# Editing a nanobody against a TetR-type protein

The surface this nanobody covers is mostly helical and rich in acidic side chains, with an adjoining loop. It belongs to the target, an HTH TetR-type domain-containing protein from Actinomycetes. All structures here are computed, and every verdict on binding is a prediction drawn from a modelled interface.

Target: MARPRAFDEETAVDQATEVFWRKGYHATSTRDLGEALELNPSSLYRTFGDKHRLFLRALDHYRATESTDGCQRFRNAPPTIDALVEAVTAVALGGDAQAADPAGCFVINTAAELGSTDPEVSRRTETAFDLTRTGLVDLLTRLRDSGELPSEADPAALTDLLFTLILGWRLRARAGHDPKDIRRSIEHATRHLA

Starting nanobody: EVQLVESGGGLVQPGGSLRLSCAASGGLSRLAAVGWFRQAPGKEREFVAAIRLLFGSTAYADSVKGRFTISADNSKNTAYLQMNSLKPEDTAVYYCAKRLLRRPLDWGQGTLVTVSS

Predicted complex (target, then binder):
Amino acid sequence: MARPRAFDEETAVDQATEVFWRKGYHATSTRDLGEALELNPSSLYRTFGDKHRLFLRALDHYRATESTDGCQRFRNAPPTIDALVEAVTAVALGGDAQAADPAGCFVINTAAELGSTDPEVSRRTETAFDLTRTGLVDLLTRLRDSGELPSEADPAALTDLLFTLILGWRLRARAGHDPKDIRRSIEHATRHLA
Amino acid sequence: EVQLVESGGGLVQPGGSLRLSCAASGGLSRLAAVGWFRQAPGKEREFVAAIRLLFGSTAYADSVKGRFTISADNSKNTAYLQMNSLKPEDTAVYYCAKRLLRRPLDWGQGTLVTVSS
Repeated sequence: MARPRAFDEETAVDQATEVFWRKGYHATSTRDLGEALELNPSSLYRTFGDKHRLFLRALDHYRATESTDGCQRFRNAPPTIDALVEAVTAVALGGDAQAADPAGCFVINTAAELGSTDPEVSRRTETAFDLTRTGLVDLLTRLRDSGELPSEADPAALTDLLFTLILGWRLRARAGHDPKDIRRSIEHATRHLA
Repeated sequence: EVQLVESGGGLVQPGGSLRLSCAASGGLSRLAAVGWFRQAPGKEREFVAAIRLLFGSTAYADSVKGRFTISADNSKNTAYLQMNSLKPEDTAVYYCAKRLLRRPLDWGQGTLVTVSS
């Protein structure tokens, strides 16, 4: 077996993630992917199977980096209301300005496009959402245990509320709403949880 | 396999300019993204700028917006960081790296930038 110089599969998945994030699943053709990845169709199919399998790889890639980072942001935050506001703002607006990412959130965009019709996609988007909820429950529980929230606060209910709001704020970002308006909404909601 | 080598660091007075280069042996077009990071003495390495090479999208840390510009030249297989209006706070070792989303990989050796009178 004579193989050409190593094809960087991880780089190819990252490039595909960007294409899918910008265009969506259905609007992305295999020709689009071939051009972006500089692969002919036989190499694309041999490596990834098909467009759907590559899309699933892209979702897993996003979760392993972006969704995990969001979860860790909540888990690493000290149990203060100010730290909660900061962490929610970072997650809702896509973290700090560290990446030249497409607008919005890949997972939210995908859930809107395919979440009701594709079980393999839905399972992956739900796993990514679960990471966010896990981080939130952890931080909110620590806030209650530290006295920053009342002892009767319900971290699970507050998690559900904040998670729902985060979906909305990320959708507003995708829609091109003014970041200052989104930030004001985040601060208002987060500071009035209890 | 793409290897990244930084160059262009040096000593400059406050208000001055430098251009850093990140040469990509093996081809810049084979990368998804390149990021610049810096580490001041006694501090954690921090993000400075990134470019996604497929569509040319860029991002900058708040501390450098308006002063620094990242760019790429596929014909020279090199990414650049143009640093203007330099401040003493910009003193650091500057690194370029491949990026997969926000995850930096395969760091170079770094190039020292010193901003001092």

Numbering runs sequentially along each chain. Every edit is to the binder, and each candidate is compared with the parent, the best design so far.

## L100I/R102Y

Problem: What does L100I/R102Y do to CDR3?

Solution: Predicted binding is greatly reduced. Leu100 lay against target Glu10 and Asp14, while Arg102 formed salt bridges with target Glu66 and Asp101. Tyrosine lacks that charge, but the candidate cannot be placed reliably, and either edit could be responsible.

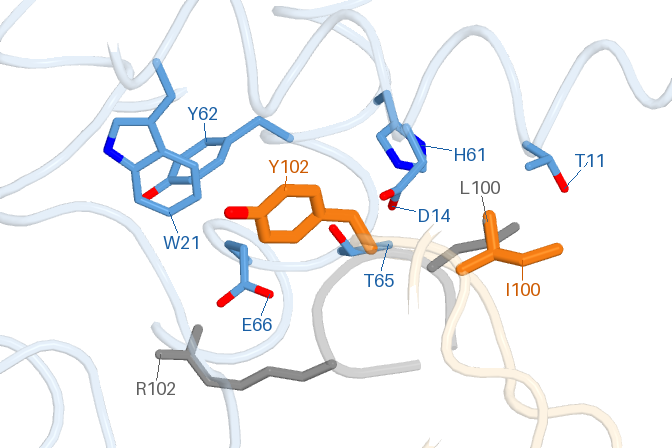
L100I/R102Y overlaid on the parent's pose near target Asp14 and Glu66, with old side chains gray, new ones orange and target residues blue. Each close-up shows one of several predicted models, with close polar atoms joined by dashes; the discussion ignores those that don't recur across predictions.

## S29T/R102S

Problem: How does S29T/R102S, in CDR1 and CDR3, fare?

Solution: The modelled interaction gets stronger, making this the parent. Ser102 gives up arginine's salt bridges but hydrogen-bonds to target Glu66 and keeps the backbone bond there. Position 29 has no steady contact before or after. A compact hydroxyl may suit 102, though neither edit is tested alone.

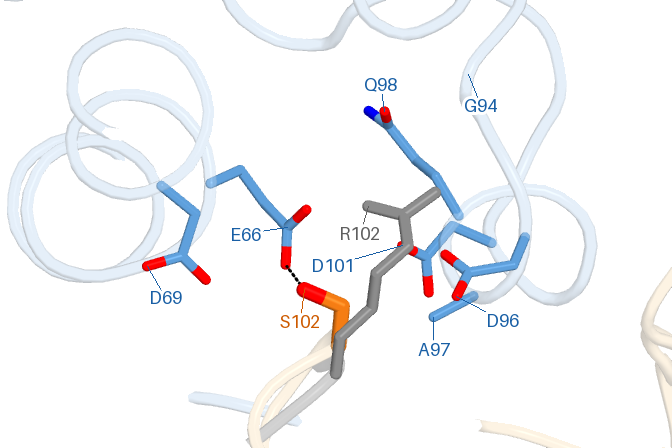
R102S near target Glu66, Gln98 and Asp101.

## R30Q

Problem: What happens when R30Q removes a CDR1 charge?

Solution: It is predicted to weaken binding sharply. Arg30 only grazed target Thr11, and no dependable pose emerges with glutamine. That slight contact does not explain the loss.

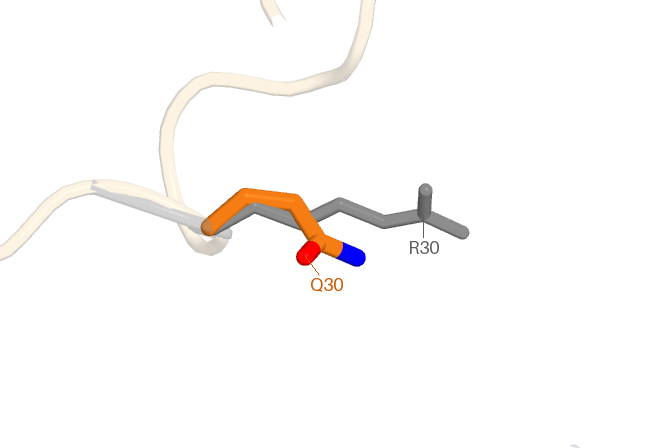
R30Q overlaid on the parent's pose, with no target residue close enough to draw.

## R52L/L100N

Problem: What follows from R52L/L100N, in CDR2 and CDR3?

Solution: The modelled interaction gets much weaker. Arg52 bridged target Asp14, Glu18 and Asp101, an acidic cluster that leucine cannot neutralize. Asn100 also replaces the leucine beside target Glu10 and Asp14. The new pose is uncertain, and both changes may matter.

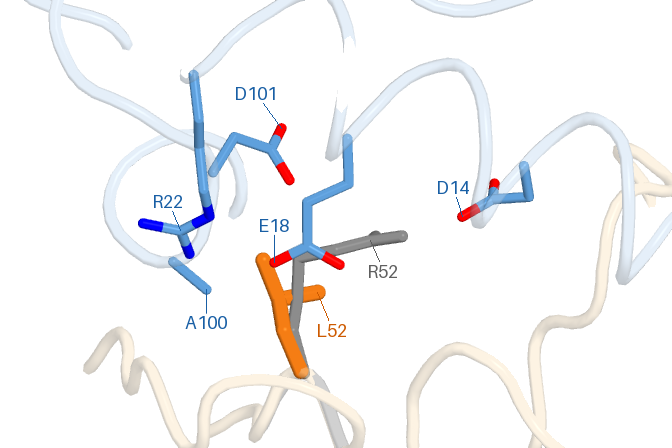
R52L overlaid on the parent's pose near target Asp14, Glu18 and Asp101.

## R30Q/R99M

Problem: How does R30Q/R99M, removing two arginines, compare?

Solution: Predicted binding is improved, and this becomes the parent. Gln30 makes a backbone hydrogen bond to target Thr11. Arg99 only brushed target Ala97, and Met99 has no steady contact. Since R30Q alone fared badly on the same parent, R99M makes the difference here, perhaps indirectly through loop shape.

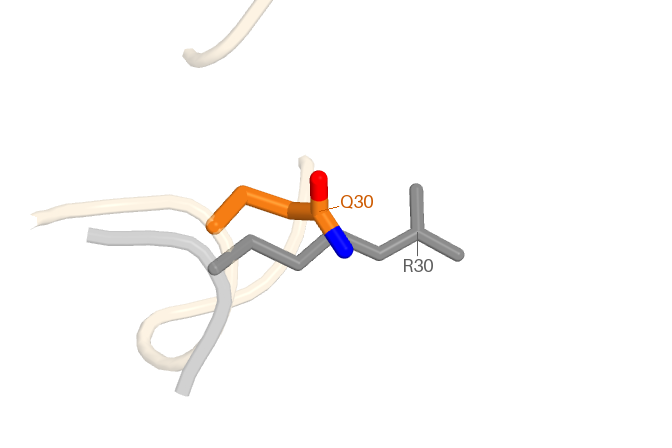
R30Q, with no target residue close enough to draw.

## A59G

Problem: What does trimming CDR2 with A59G do?

Solution: The edit is predicted to strengthen binding and is carried forward. Ala59 rested against target Ala97, Ala99 and Ala100, whereas glycine only skims the last two. Binder Arg52 regains a salt bridge to target Asp101 that the previous edits had lost. Extra room or flexibility may let CDR2 settle better.

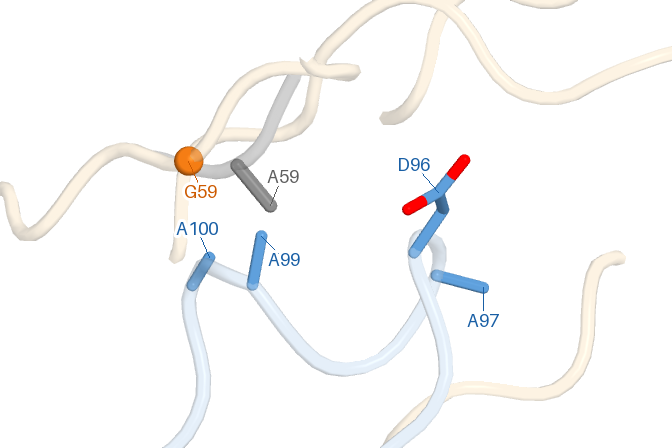
A59G near target Ala97, Ala99 and Ala100.

## A32T

Problem: What comes of A32T in CDR1?

Solution: Predicted binding falls steeply. Alanine touched only target Asp14, while threonine hydrogen-bonds to it and also reaches target Thr11 and Gln15. More contact need not help: the branched side chain may crowd this spot.

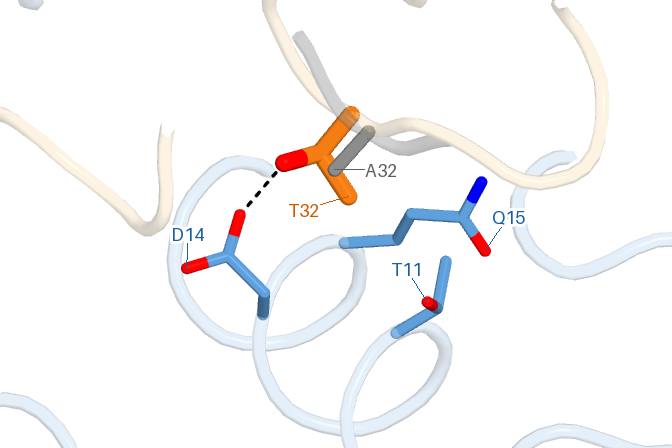
A32T near target Thr11, Asp14 and Gln15.

## L31K/F55E

Problem: How does L31K/F55E, adding opposite charges, fare?

Solution: The modelled interaction weakens greatly, with no trustworthy pose. Leu31 was marginal, near target Thr11 and Gln15, but Phe55 covered target Glu18, Val19 and Arg22. Glutamate would lose the ring and might repel Glu18, although L31K may contribute too.

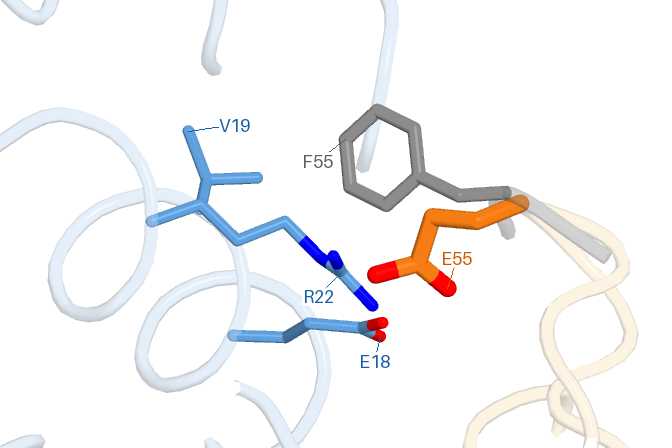
F55E overlaid on the parent's pose near target Glu18, Val19 and Arg22.

## L101K

Problem: What does L101K in CDR3 do on this acidic surface?

Solution: It is predicted to weaken binding severely. Leucine nestled among target Asp14, Thr17, His61, Tyr62 and Glu66. Lysine keeps the backbone bond to Asp14 and gains salt bridges to target Glu66 and Asp101, but loses Thr17. Those bridges probably cannot repay the cost of stripping water from its charge.

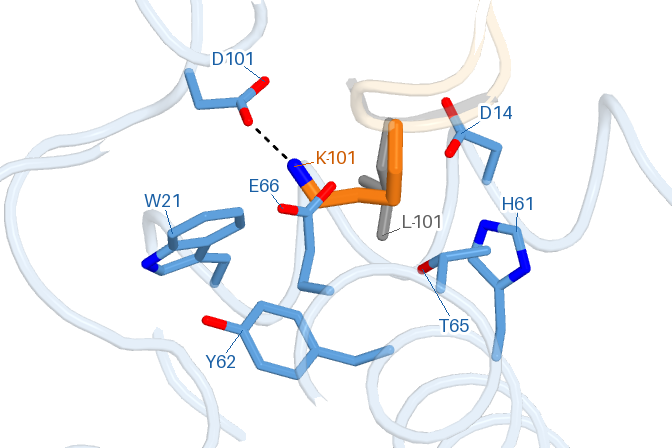
L101K among target His61, Tyr62, Glu66 and Asp101.

## A50L/S102T

Problem: What happens when A50L/S102T enlarges residues in CDR2 and CDR3?

Solution: Predicted binding is much reduced. Leu50, like alanine, hardly meets the target, while Thr102 keeps the bonds to target Glu66 and adds one to Gln98. However, binder Arg52 loses target Asp101, and binder Leu101 loses target Thr17. Added bulk at either site may displace these neighbours.

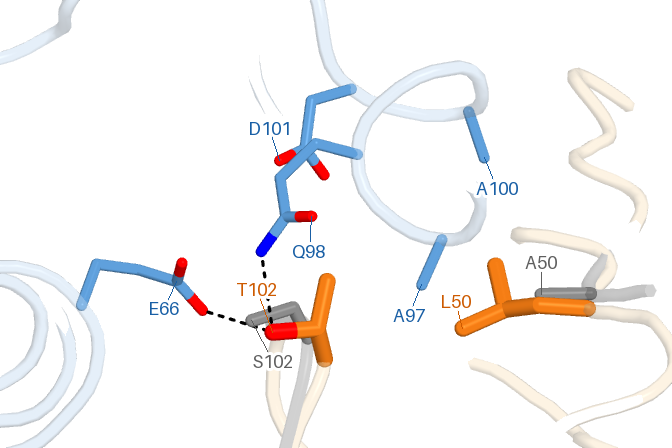
A50L/S102T near target Glu66, Gln98 and Ala100.

## A50I/L54N

Problem: How does CDR2 respond to A50I/L54N?

Solution: The modelled interaction gets far weaker. Ile50 loses alanine's faint contact with target Ala100, and Asn54 still meets target Ala36, as leucine did. The pose shifts, breaking the Arg52 bridge to target Asp14 and the Ser57 bond to target Arg22. New CDR1 contacts apparently do not compensate.

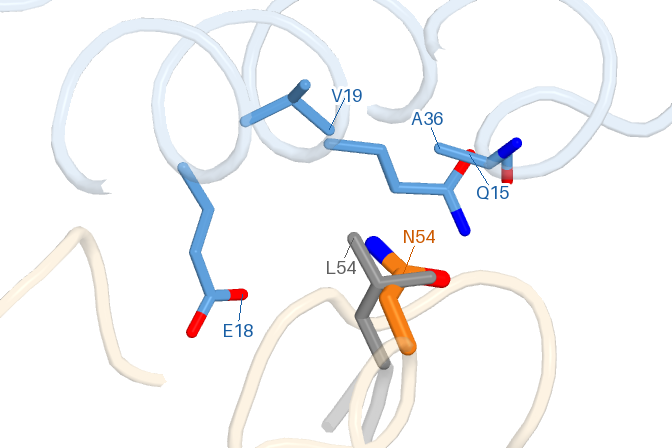
L54N near target Val19 and Ala36.

## G59A/S102R

Problem: What does restoring two starting residues with G59A/S102R do?

Solution: Predicted binding drops heavily. Ala59 again presses against target Ala97 and Ala100. Arg102 bridges target Glu66 and Asp101 but lacks serine's backbone bond to Glu66. Binder Arg52 loses Asp101, so the arginines may compete, though A59G's earlier result implicates position 59 too.

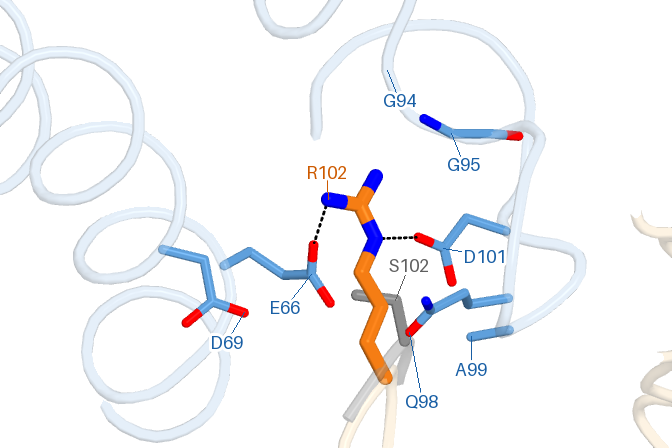
S102R near target Glu66 and Asp101.

## L54I/F55N

Problem: What follows from L54I/F55N at the tip of CDR2?

Solution: The pair is predicted to weaken binding greatly, and its placement is unresolved. Isoleucine reshapes the residue that met target Ala36, while asparagine removes the ring over target Glu18, Val19 and Arg22. Lost nonpolar coverage is a plausible cause.

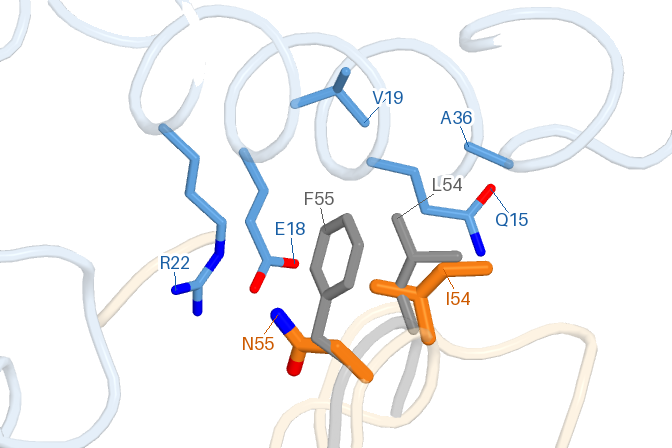
L54I/F55N overlaid on the parent's pose near target Val19, Arg22 and Ala36.

## L54R/T58P

Problem: How does L54R/T58P in CDR2 compare?

Solution: Predicted binding is far weaker, without a reliable pose. Arginine brings charge where leucine met nonpolar target Ala36. Thr58 only skirted target Ala99 and Ala100, but proline could distort the binder's backbone. Either might explain the result.

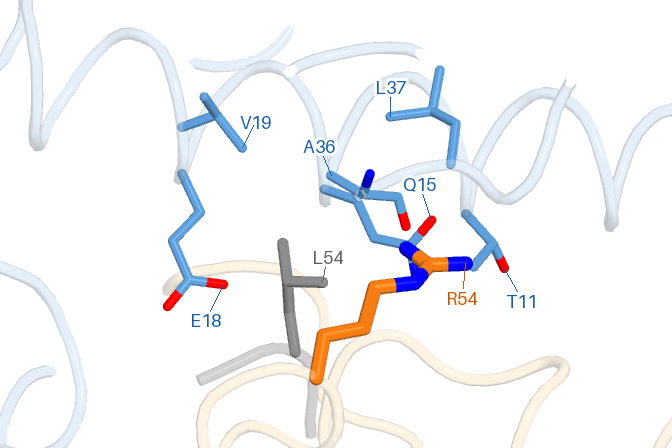
L54R overlaid on the parent's pose near target Val19, Ala36 and Leu37.

## L101S

Problem: What does shrinking a CDR3 residue with L101S do?

Solution: The modelled interaction gets weaker. Serine keeps the backbone bond to target Asp14 and hydrogen-bonds to target Thr65 and Glu66, but abandons leucine's contacts with Thr17, His61 and Tyr62. Together with L101K, this suggests that nonpolar filling matters more here than polar bonds.

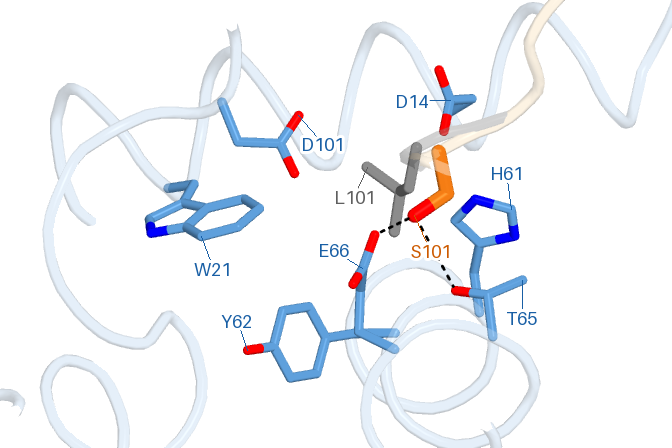
L101S near target His61, Tyr62, Thr65 and Glu66.

## F55L

Problem: What happens when F55L makes an aromatic CDR2 residue aliphatic?

Solution: Predicted binding is reduced. Leucine keeps target Arg22 but loses Glu18 and Val19, although binder Leu54 picks up Glu18. The broad ring probably spans this patch better.

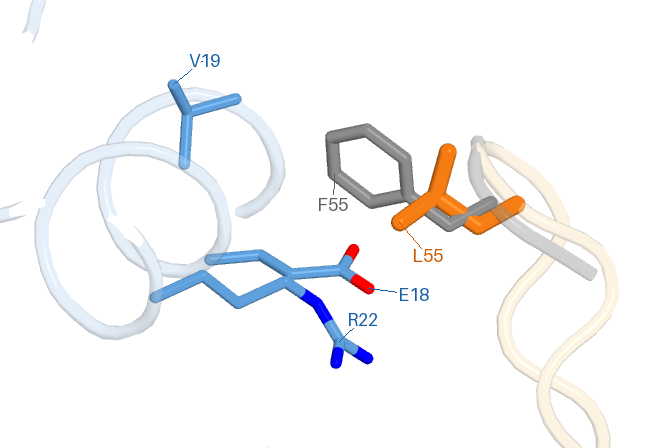
F55L beside target Glu18, Val19 and Arg22.

## Q30S

Problem: How does Q30S in CDR1 fare?

Solution: Predicted binding is essentially unchanged, so the parent stays. Gln30 now only brushes target Arg3 and Thr11, and serine makes a backbone hydrogen bond to Thr11. That bond needs no particular side chain, which may explain the tolerance.

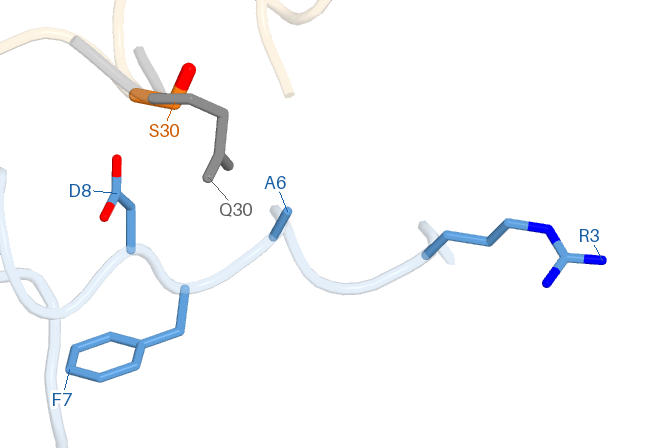
Q30S near target Arg3, Phe7 and Asp8.

## G59L

Problem: What does enlarging a CDR2 residue with G59L do?

Solution: It is predicted to weaken binding substantially. Like glycine, leucine makes only glancing contacts, now with target Gln98 and Ala99. Binder Phe47 loses target Asp96 and Ala97, and binder Arg52 loses target Ala100. The bulk probably pushes this stretch of the target away.

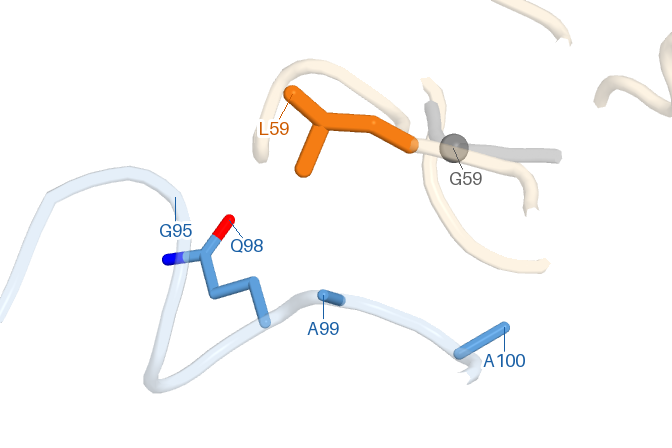
G59L near target Gln98, Ala99 and Ala100.

## What this target wants

The best design is the A59G candidate, carrying S29T/R30Q/A59G/R99M/R102S. Its modelled interface is confident, and its predicted binding is far stronger than at the start.

Final nanobody: EVQLVESGGGLVQPGGSLRLSCAASGGLTQLAAVGWFRQAPGKEREFVAAIRLLFGSTGYADSVKGRFTISADNSKNTAYLQMNSLKPEDTAVYYCAKMLLSRPLDWGQGTLVTVSS

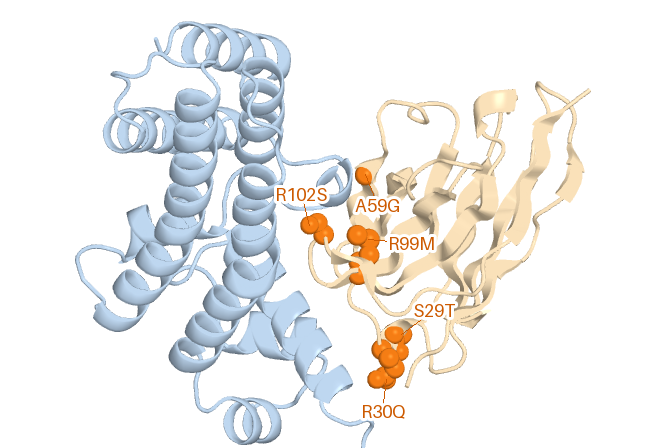
The final complex, with the target pale blue, the binder pale orange and side chains that differ from the start as orange spheres.

In CDR2, the predictions favor Arg52 facing target Asp14, Glu18 and Asp101, Leu54 against target Ala36, and aromatic Phe55 across target Glu18, Val19 and Arg22. In CDR3, they favor Leu100 beside target Glu10 and Asp14, nonpolar Leu101 against target His61 and Tyr62, and small, polar Ser102 at target Glu66. Of these, only binder positions 55 and 101 were edited alone, so the other preferences are less certain.

Binder Phe47, Ser57 and Arg103 were never edited. They add, respectively, contact with target Asp96 and Ala97, a hydrogen bond to target Arg22, and a salt bridge to target Asp69.

The predictions also favor keeping the binder small at Ala32, Gly59 and possibly Ala50, and pairing Gln30 with Met99 rather than arginine. They argue against bulk at those small positions, and against trading nonpolar contact for extra charges or hydrogen bonds, even on so acidic a surface.